Stepwise changes to a nanobody against a WXG100 family protein from Streptomyces

The target is a WXG100 family type VII secretion target from Streptomyces, and the sequence used may be one domain of it. Proteins of this family are small and helical, and are exported by the type VII secretion system. The binder is a nanobody of 116 residues, numbered sequentially along the chain.

Target sequence: MGKLTQQEEDATRKGINALEQAFAGVQRSRQELENTKNNVGMGGDVGRNYIGLLDKWDDQAEIISKNLREMINELNNTLQQSGLTRGSANDAVNTAYHKSESIFNALAG
Starting binder sequence: QVQLQESGGGLVQPGGSLRLSCAASGDVSSIQSMGWYRQSPGKQRELVATITSNGFTDHVYSVKGRFTISRENAKNAWYLQMNSLKPEDTGVYYCHAFFRDLTSSWGQGTQVTVSS

Predicted starting complex, target first:
């Protein structure tokens, strides 16, 4: 197996950059949701139900965060090994980007 | 193993500035991303800002425009420049790293007190 071409390495690095931005955005959005939970002025059942809803939203963001870290790690390993085709790296990036964009848009509102 | 050590905290008046530093030692190439967190008395630790390995930065709304996260590759150091400080910024500030092996690590923290 030869080295990745420069184009393939550049595309993989750009993909890693996009996933890292998505990860950072998810982390920020999760914190903003936590701040919203802590500023809820409602008591009783209404307040508990609202906090419960925000917790469920955060559970989804946690899943996406974990997936993003795993995909970033896989692509970094690919660059280090110089072994995977350009097509495989692009597919992983597109999948992670679409997942994180969907969650990010839902959280950002 | 990567070890993180914060410095630069202190007492400052409202409207003042501080610059926090986080020095990393060990295998810093394993760092996937860095963040600054803070913990105010009686509250949970909260994210303030993140910086990716490629230099993309993100800041929570409450500090956007006042705080800036940055890194200096030559020194394996990360910074949090804090301007226009308010009493609500008081707390212990921690740097935190996510590693490529999916683990993470915290620094020891540095105290920031914003008070007249």
């Amino acid at each position: 197996m030869g080295k990745l071409t420069q184009q393939e390495e550049d595309a993989t690095r750009k993909g890693i950059n996009a996933l890292e931005q998505a990860f950072a955005g998810v982390q920020r959005s999760r914190q903003e949701l936590e701040n919203t939970k802590n500023n809820v002025g409602m008591g009783g059942d209404v307040g508990r139900n609202y906090i419960g809803l925000l917790d469920k939203w955060d559970d989804q963001a946690e899943i996406i965060s974990k997936n993003l870290r795993e995909m970033i790690n896989e692509l970094n390993n690919t660059l280090q090994q110089s072994g995977l085709t350009r097509g495989s790296a692009n597919d992983a990036v597109n999948t992670a980007y679409h997942k994180s964009e969907s969650i990010f848009n839902a959280l950002a509102g | 193993q990567v070890q993180l050590q914060e410095s630069g905290g202190g007492l400052v008046q409202p409207g003042g500035s501080l610059r926090l530093s986080c020095a990393a030692s060990g295998d810093v190439s394993s760092i996937q991303s860095m963040g600054w967190y803070r913990q105010s008395p009686g509250k949970q630790r909260e994210l303030v800002a993140t910086i990716t390995s490629n230099g993309f930065t993100d800041h929570v709304y409450s500090v956007k425009g006042r705080f800036t996260i940055s890194r200096e590759n030559a020194k394996n150091a990360w910074y949090l420049q804090m301007n226009s400080l308010k009493p609500e910024d008081t707390g212990v500030y921690y740097c935190h790293a996510f590693f490529r092996d999916l683990t993470s690590s915290w620094g020891q923290g540095t105290q920031v007190t914003v008070s007249s």

All structures and binding outcomes here are computed by a model that judges predicted interfaces; nothing is measured.

The site lies on target helices. It is largely polar, with acidic residues E20, E32 and E70, basic residues R28 and R69, and a few nonpolar spots such as F23, A24 and I72. In the starting model, binder CDR1 places Q32 near target R69 and I72. CDR2 sets T52 and S53 at E20, N54 at N17, F56 over Q21 and A24, and D58 in a salt bridge with R28. In CDR3, F98 lies against F23 and R69, L102 touches R69 and E70, and several backbone groups bond to R69. Framework residues E46, L47, V60 and Y61 border target Q27, Q31 and E32.

Each step changes the best design so far, and its changes are kept only if the result is predicted to bind better.

The first step is S33I/T52W. Binder S33, in CDR1, makes only slight contact with target F23, while T52, in CDR2, rests against E20. When introduced into this binder, S33I/T52W is predicted to impair binding to the target severely, and the starting design is kept. The model finds no dependable placement, so no new contacts can be read. Tryptophan is much larger than threonine and may be hard to fit beside E20, though the two changes are not separated.

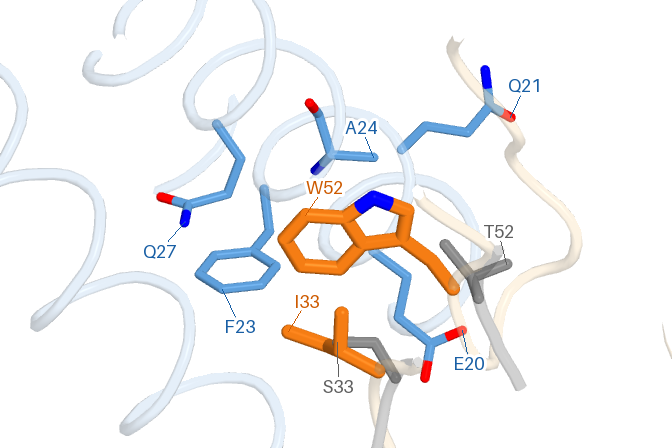
Close-up of S33I and T52W laid onto the earlier design's pose, with the old side chains gray, the new ones orange, and target residues E20, Q21, F23, A24 and Q27 blue. Throughout, dashed lines are the polar contacts of just the one model drawn; the discussion ignores those that don't recur across predictions.

The next step is T50M/T52V/F98L. Binder T50 grazes target A24, T52 sits against E20, and F98, in CDR3, covers F23 and R69. Relative to the best design so far, T50M/T52V/F98L is predicted to bind far worse, and it is dropped. Again the interface is not modelled with confidence. Leucine lacks the aromatic ring that F98 offers to F23 and R69, which may contribute, but three changes are mixed here.

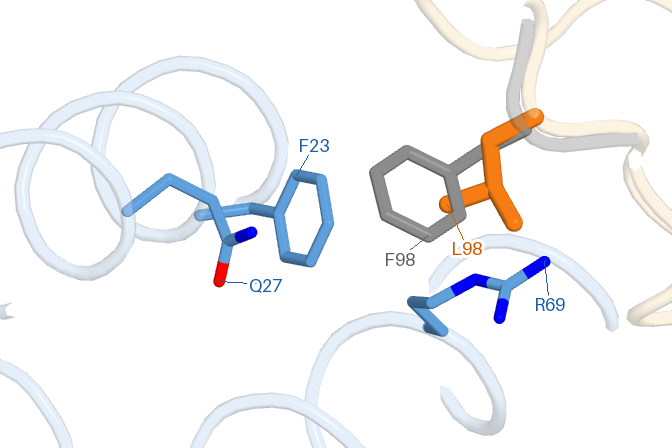
Close-up of F98L laid onto the earlier design's pose, with target residues F23, Q27 and R69.

F99S/R100K/T103Y alters three CDR3 positions. The backbones of binder F99 and T103 bond to target R69; that of R100 bonds to N73, and R100 also lies against N76. The predicted affinity conferred by F99S/R100K/T103Y trails far behind that of the best design so far, which remains the starting design. No reliable pose emerges. Lysine keeps the positive charge at 100, so loss of charge does not explain the result, and the contacts do not show which change matters.

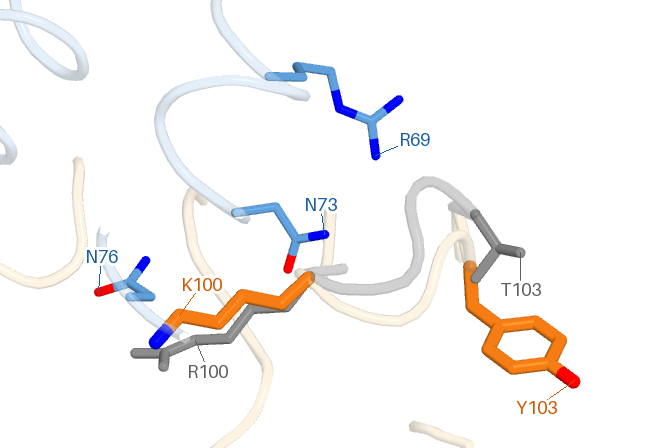
Close-up of R100K and T103Y laid onto the earlier design's pose, with target residues R69, N73 and N76.

The following step is D58S/L102K/T103I. Binder D58, in CDR2, forms a salt bridge with target R28. L102 touches R69 and E70 and bonds to R69 through its backbone, as T103 does. The predicted binding outlook for D58S/L102K/T103I is strongly negative, and the changes are not kept. The model no longer settles on an interface. Serine has no charge to pair with R28, a plausible part of the loss, although the other two changes may share in it.

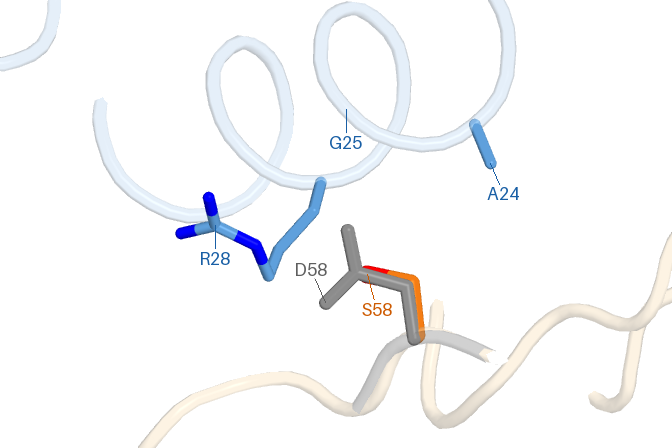
Close-up of D58S laid onto the earlier design's pose, with target residues A24, G25 and R28.

Q32R/F98L/T103R comes next. The side chain of binder Q32 hydrogen-bonds to the backbone of target R69 and touches I72; F98 covers F23 and R69, and the T103 backbone bonds to R69. When introduced into this binder, Q32R/F98L/T103R is expected to impair binding to the target severely, so the starting design stands. No trustworthy contacts are modelled. Two new arginines near R69 may repel it, but F98L is present too and the effects cannot be divided.

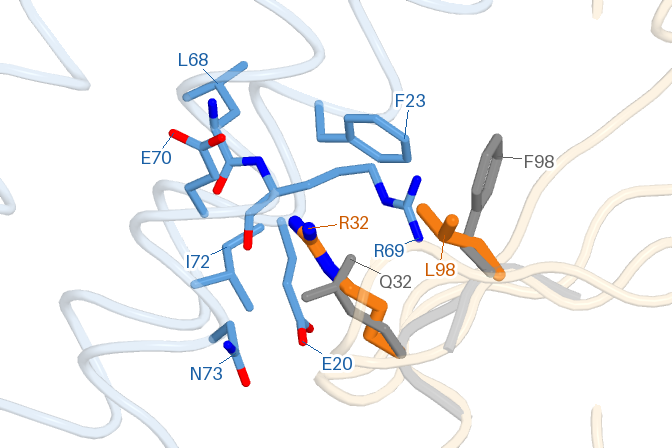
Close-up of Q32R and F98L laid onto the earlier design's pose, with target residues E20, F23, L68, R69, E70, I72 and N73.

F98W/F99L changes two neighbours in CDR3. Binder F98 lies against target F23 and R69, while F99 bonds to R69 through its backbone. Relative to the best design so far, F98W/F99L is predicted to bind better, and both changes are carried forward. W98 keeps F23 and R69 and also reaches Q27; L99 keeps the backbone bond. The larger aromatic surface of tryptophan is a likely reason, though the two changes are not separated here.

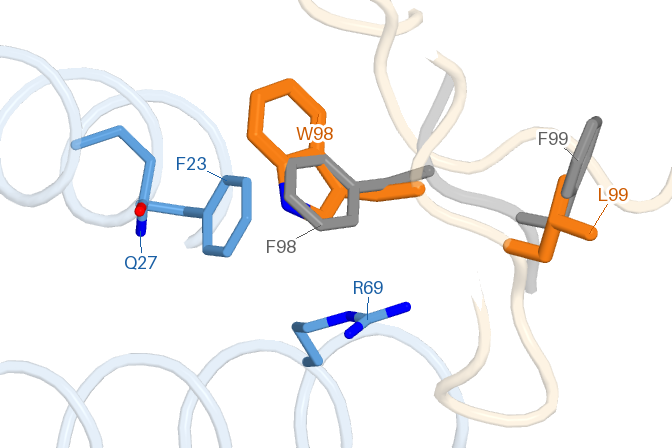
Close-up of F98W and F99L, with target residues F23, Q27 and R69.

From this new design, the step is F56Y/L99N/R100Y. Binder F56, in CDR2, covers target Q21 and A24; the L99 backbone bonds to R69, and R100 lies against N76. The predicted affinity conferred by F56Y/L99N/R100Y falls far short of that of the best design so far, and the changes are dropped. The binder shifts on the target. Y100 gains contacts with E20 and R69, and Q32 now bonds to E20 and touches F23, but Y56 leaves A24, N99 loses its bond, and framework L47 loses Q27 and Q31. The new contacts probably do not make up for the displaced ones.

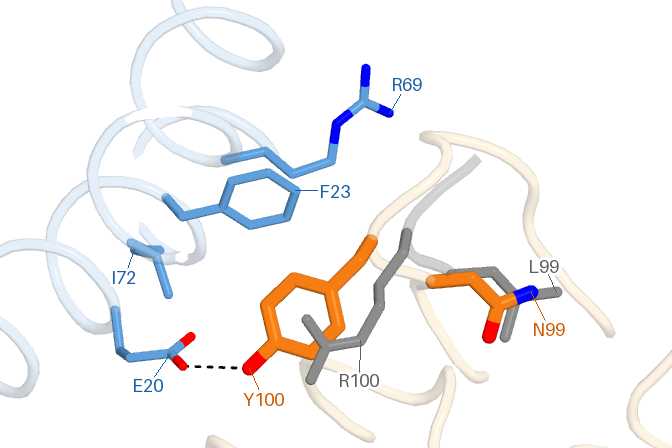
Close-up of R100Y and L99N, with the old binder laid onto the new pose and target residues E20, F23, R69 and I72.

The next step is F56Y/D101S. Binder F56 covers target Q21 and A24, and D101, in CDR3, has no steady contact with the target. The predicted binding outlook for F56Y/D101S is neutral, about the same as before, so F56 and D101 stay in the best design so far. Y56 still covers Q21 and A24, and S101 still has no steady contact, although the backbone bond from L102 to R69 is lost. Tyrosine keeps the aromatic ring, which probably explains why so little changes.

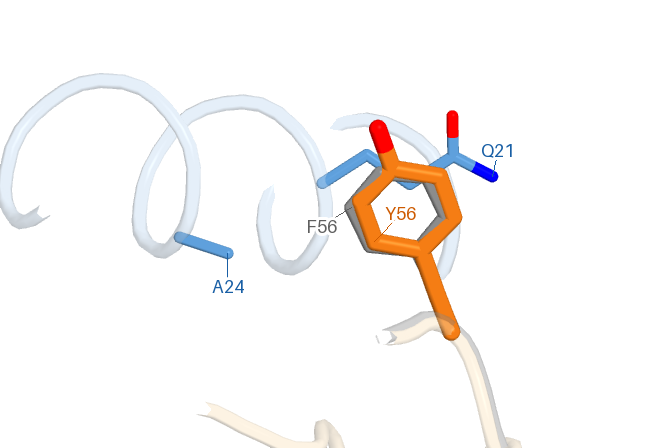
Close-up of F56Y, with target residues Q21 and A24.

Q32Y/F56L/L102A follows. Binder Q32 touches target I72, F56 covers Q21 and A24, and L102 touches R69 and E70 and bonds to R69 through its backbone. When introduced into this binder, Q32Y/F56L/L102A is predicted to impair binding to the target severely, and it is not kept. The interface is not resolved with confidence. Alanine offers less nonpolar surface than leucine at 102, and leucine removes the ring at 56; either could weaken the fit.

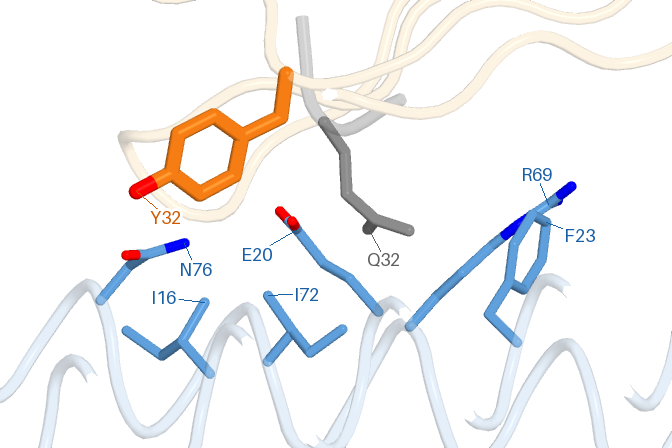
Close-up of Q32Y, with target residues I16, E20, F23, R69, I72 and N76.

The next step is N54R/D58Y/L102V. Binder N54, in CDR2, touches and hydrogen-bonds to target N17; D58 pairs with R28, and L102 touches R69 and E70 and bonds to R69 through its backbone. Relative to the best design so far, N54R/D58Y/L102V is predicted to bind far worse, and the changes are discarded. The model gives no firm pose. Tyrosine, like the serine tried earlier at 58, cannot replace the negative charge facing R28, a likely contributor among three changes.

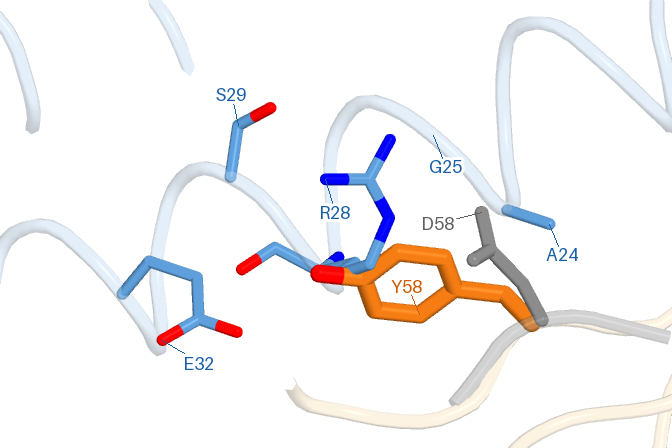
Close-up of D58Y laid onto the earlier design's pose, with target residues A24, G25, R28, S29 and E32.

S33V/F56Y/D101S adds a CDR1 change to the pair F56Y/D101S seen before. Binder S33 makes only slight contact with target F23, F56 covers Q21 and A24, and D101 has no steady contact. The predicted affinity conferred by S33V/F56Y/D101S exceeds that of the best design so far, and all three changes are carried forward. V33 now lies against E20 and F23. Y56 keeps Q21 but not A24, S101 still has no steady contact, and two bonds are lost: N54 to N17, and the L102 backbone to R69. As the pair alone left the prediction about the same, the gain points to S33V, probably because valine gives F23 a nonpolar partner.

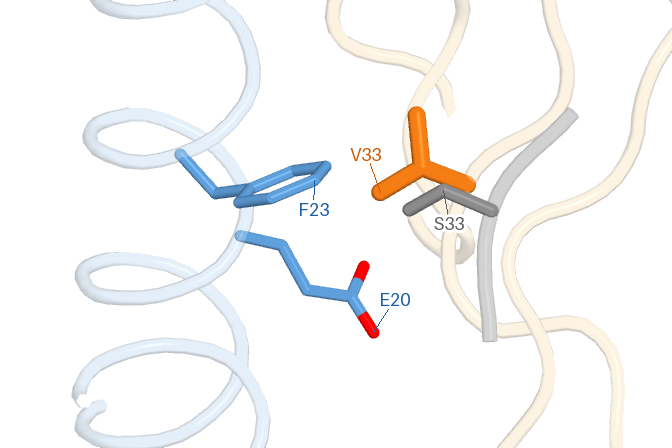
Close-up of S33V, with target residues E20 and F23.

V33W/T103Q returns to the same CDR1 position. Binder V33 lies against target E20 and F23, and the T103 backbone bonds to R69. The predicted binding outlook for V33W/T103Q is strongly negative, so V33 and T103 stay. W33 touches more of the target, adding R69 and I72, and N54 regains its bond to N17 while Y56 regains A24. Yet Q32 leaves I72, W98 leaves Q27, R100 leaves N76, and Q103 loses its backbone bond. The bulk of tryptophan may push neighbours aside, though T103Q could also play a part.

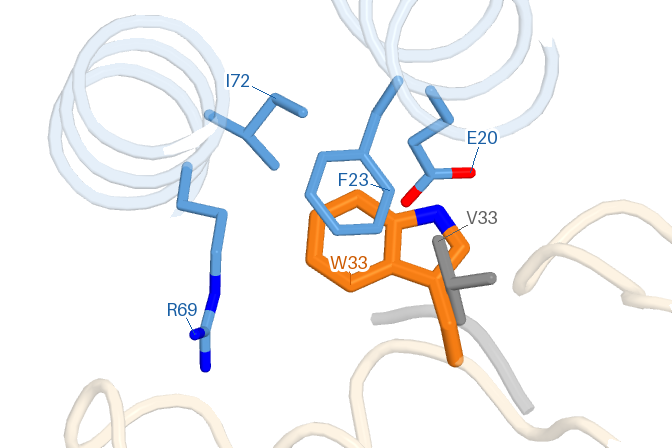
Close-up of V33W, with target residues E20, F23, R69 and I72.

S53R/Y56R places two arginines in CDR2. Binder S53 hydrogen-bonds to target E20, partly through its backbone, and Y56 lies against Q21. When introduced into this binder, S53R/Y56R is expected to impair binding to the target severely, and it is dropped. No dependable interface is found. Arginine might be expected to attract E20, so charge alone does not explain the result; its size at 53 and the lost ring at 56 are possible reasons.

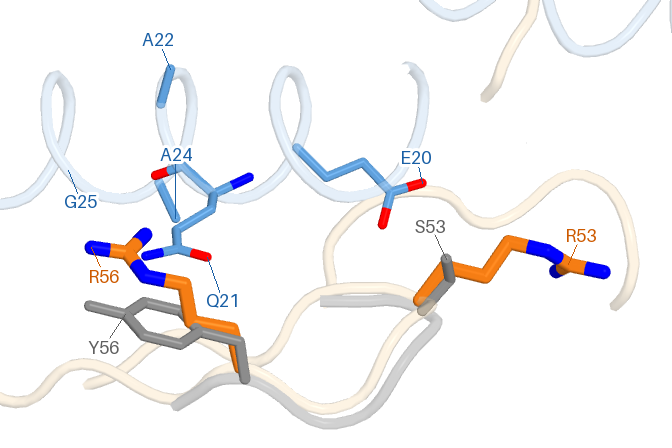
Close-up of Y56R and S53R laid onto the earlier design's pose, with target residues E20, Q21, A22, A24 and G25.

T50E/D58W also falls in CDR2. Binder T50 makes slight contact with target A24, and D58 holds its salt bridge with R28. Relative to the best design so far, T50E/D58W is predicted to bind far worse, and that design is unchanged. The pose is too uncertain to read. Tryptophan is aromatic but uncharged, so the pairing with R28 is probably lost, while the share due to T50E is unknown.

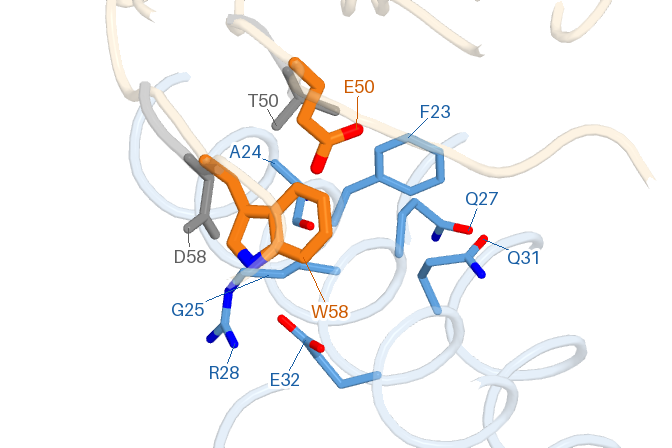
Close-up of D58W and T50E laid onto the earlier design's pose, with target residues F23, A24, G25, Q27, R28, Q31 and E32.

Y56R/S104R pairs a CDR2 change with one at the end of CDR3. Binder Y56 lies against target Q21, and S104 only just meets R69. The predicted affinity conferred by Y56R/S104R trails far behind that of the best design so far, and neither change is kept. The model does not place the variant reliably. An arginine at 104 may set like charges close together at R69, and Y56R again removes the ring; the two are not separated.

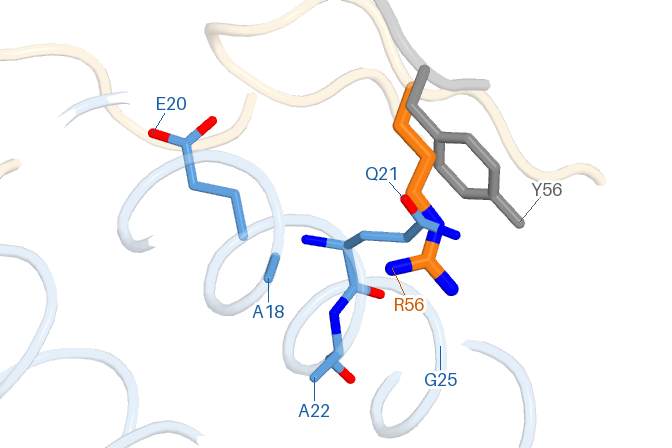
Close-up of Y56R laid onto the earlier design's pose, with target residues A18, E20, Q21, A22 and G25.

The next step is Y56N/R100T/L102I. Binder Y56 lies against target Q21, R100 touches N76 and hydrogen-bonds to Q80, and L102 touches R69 and E70. The predicted binding outlook for Y56N/R100T/L102I is strongly negative, and the changes are set aside. No clear interface is modelled. Threonine is much shorter than arginine and may not reach N76 and Q80, though the other changes may matter as well.

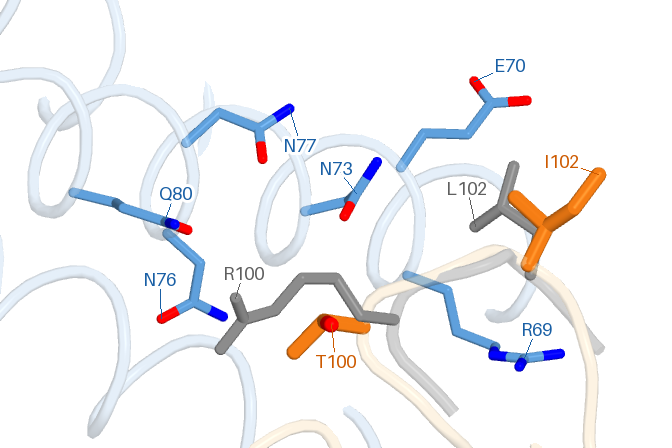
Close-up of R100T and L102I laid onto the earlier design's pose, with target residues R69, E70, N73, N76, N77 and Q80.

S53D/Y56A/L99F follows. Binder S53 hydrogen-bonds to target E20, Y56 lies against Q21, and the L99 backbone bonds to R69. When introduced into this binder, S53D/Y56A/L99F is predicted to impair binding to the target severely, leaving the best design so far as it was. The contacts cannot be read with confidence. Aspartate beside E20 brings two negative charges together, a likely problem, but Y56A and L99F may add to it.

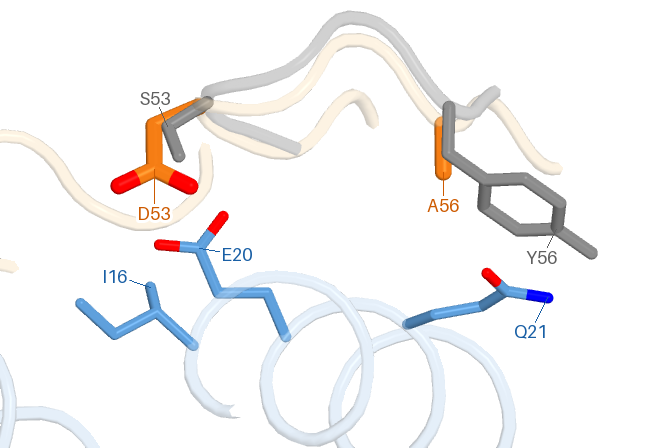
Close-up of S53D and Y56A laid onto the earlier design's pose, with target residues I16, E20 and Q21.

N54Y/L102T is next. Binder N54 touches target N17, and L102 touches R69 and E70. Relative to the best design so far, N54Y/L102T is predicted to bind far worse, and it is not kept. Y54 touches R13 and I16 as well as N17, and T102 bonds to R69 through its backbone but no longer covers R69 and E70. Losing the nonpolar bulk of leucine may count, yet these contacts do not fully account for so large a drop.

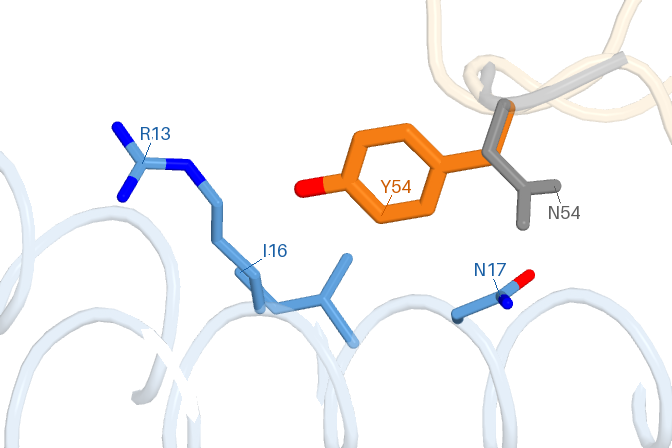
Close-up of N54Y, with target residues R13, I16 and N17.

Y56F/W98L/R100I again spans CDR2 and CDR3. Binder Y56 lies against target Q21, W98 covers F23, Q27 and R69, and R100 touches N76 and hydrogen-bonds to Q80. The predicted affinity conferred by Y56F/W98L/R100I falls far below that of the best design so far, and the changes are rejected. No dependable pose is found. Phenylalanine keeps the ring at 56, so the likelier causes are the lost aromatic surface at 98 and the lost polar, charged group at 100.

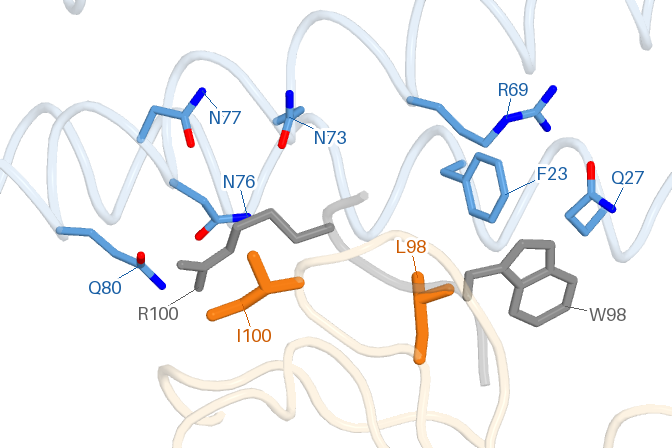
Close-up of R100I and W98L, with target residues F23, Q27, R69, N73, N76, N77 and Q80.

The overall best is therefore the design from the S33V/F56Y/D101S step. It differs from the start by S33V, F56Y, F98W, F99L and D101S, and is predicted to bind far better.

Final binder sequence: QVQLQESGGGLVQPGGSLRLSCAASGDVSSIQVMGWYRQSPGKQRELVATITSNGYTDHVYSVKGRFTISRENAKNAWYLQMNSLKPEDTGVYYCHAWLRSLTSSWGQGTQVTVSS

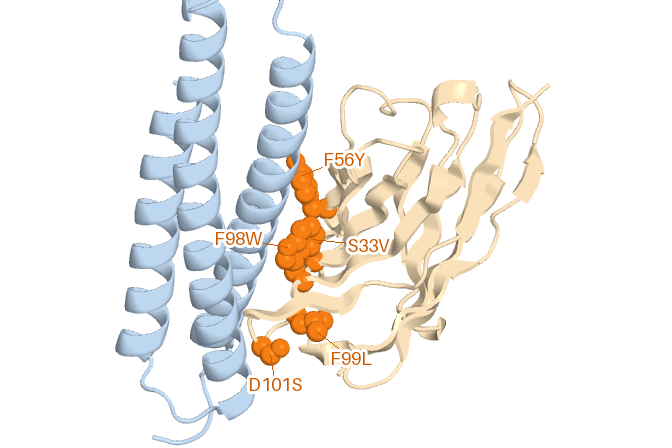
The whole final complex, with the target pale blue, the binder pale orange, and the side chains that differ from the start shown as orange spheres.

For this target, the predictions favor a binder that matches a mostly polar helical surface while covering its few nonpolar spots. Position 98 carries much of the modelled interface and favors a large aromatic side chain against target F23, Q27 and R69; every set with leucine there is predicted to do far worse, though leucine is never tested alone. Position 33 favors a small nonpolar side chain: valine is the best supported change, while isoleucine and tryptophan appear only in sets predicted to do far worse, alongside other changes. Position 58 favors aspartate opposite R28, since serine, tyrosine and tryptophan all lack its charge and all appear in sets with poor predictions. At 56 an aromatic ring seems to suit Q21, with phenylalanine and tyrosine about equal, and no set with arginine, leucine, asparagine or alanine is predicted to improve the design.

Other positions are best left alone, with less certainty about why. Serine at 53 suits E20, where aspartate risks repulsion and arginine adds bulk. Arginine at 100 reaches N76 and Q80, and leucine at 102 covers R69 and E70; no replacement tried at either is predicted to help. Added positive charge near R69, at 32, 103 or 104, is also best avoided. Finally, more contact is not always better: the larger side chains W33 and Y54 touch more of the target, yet the sets containing them are predicted to bind far worse.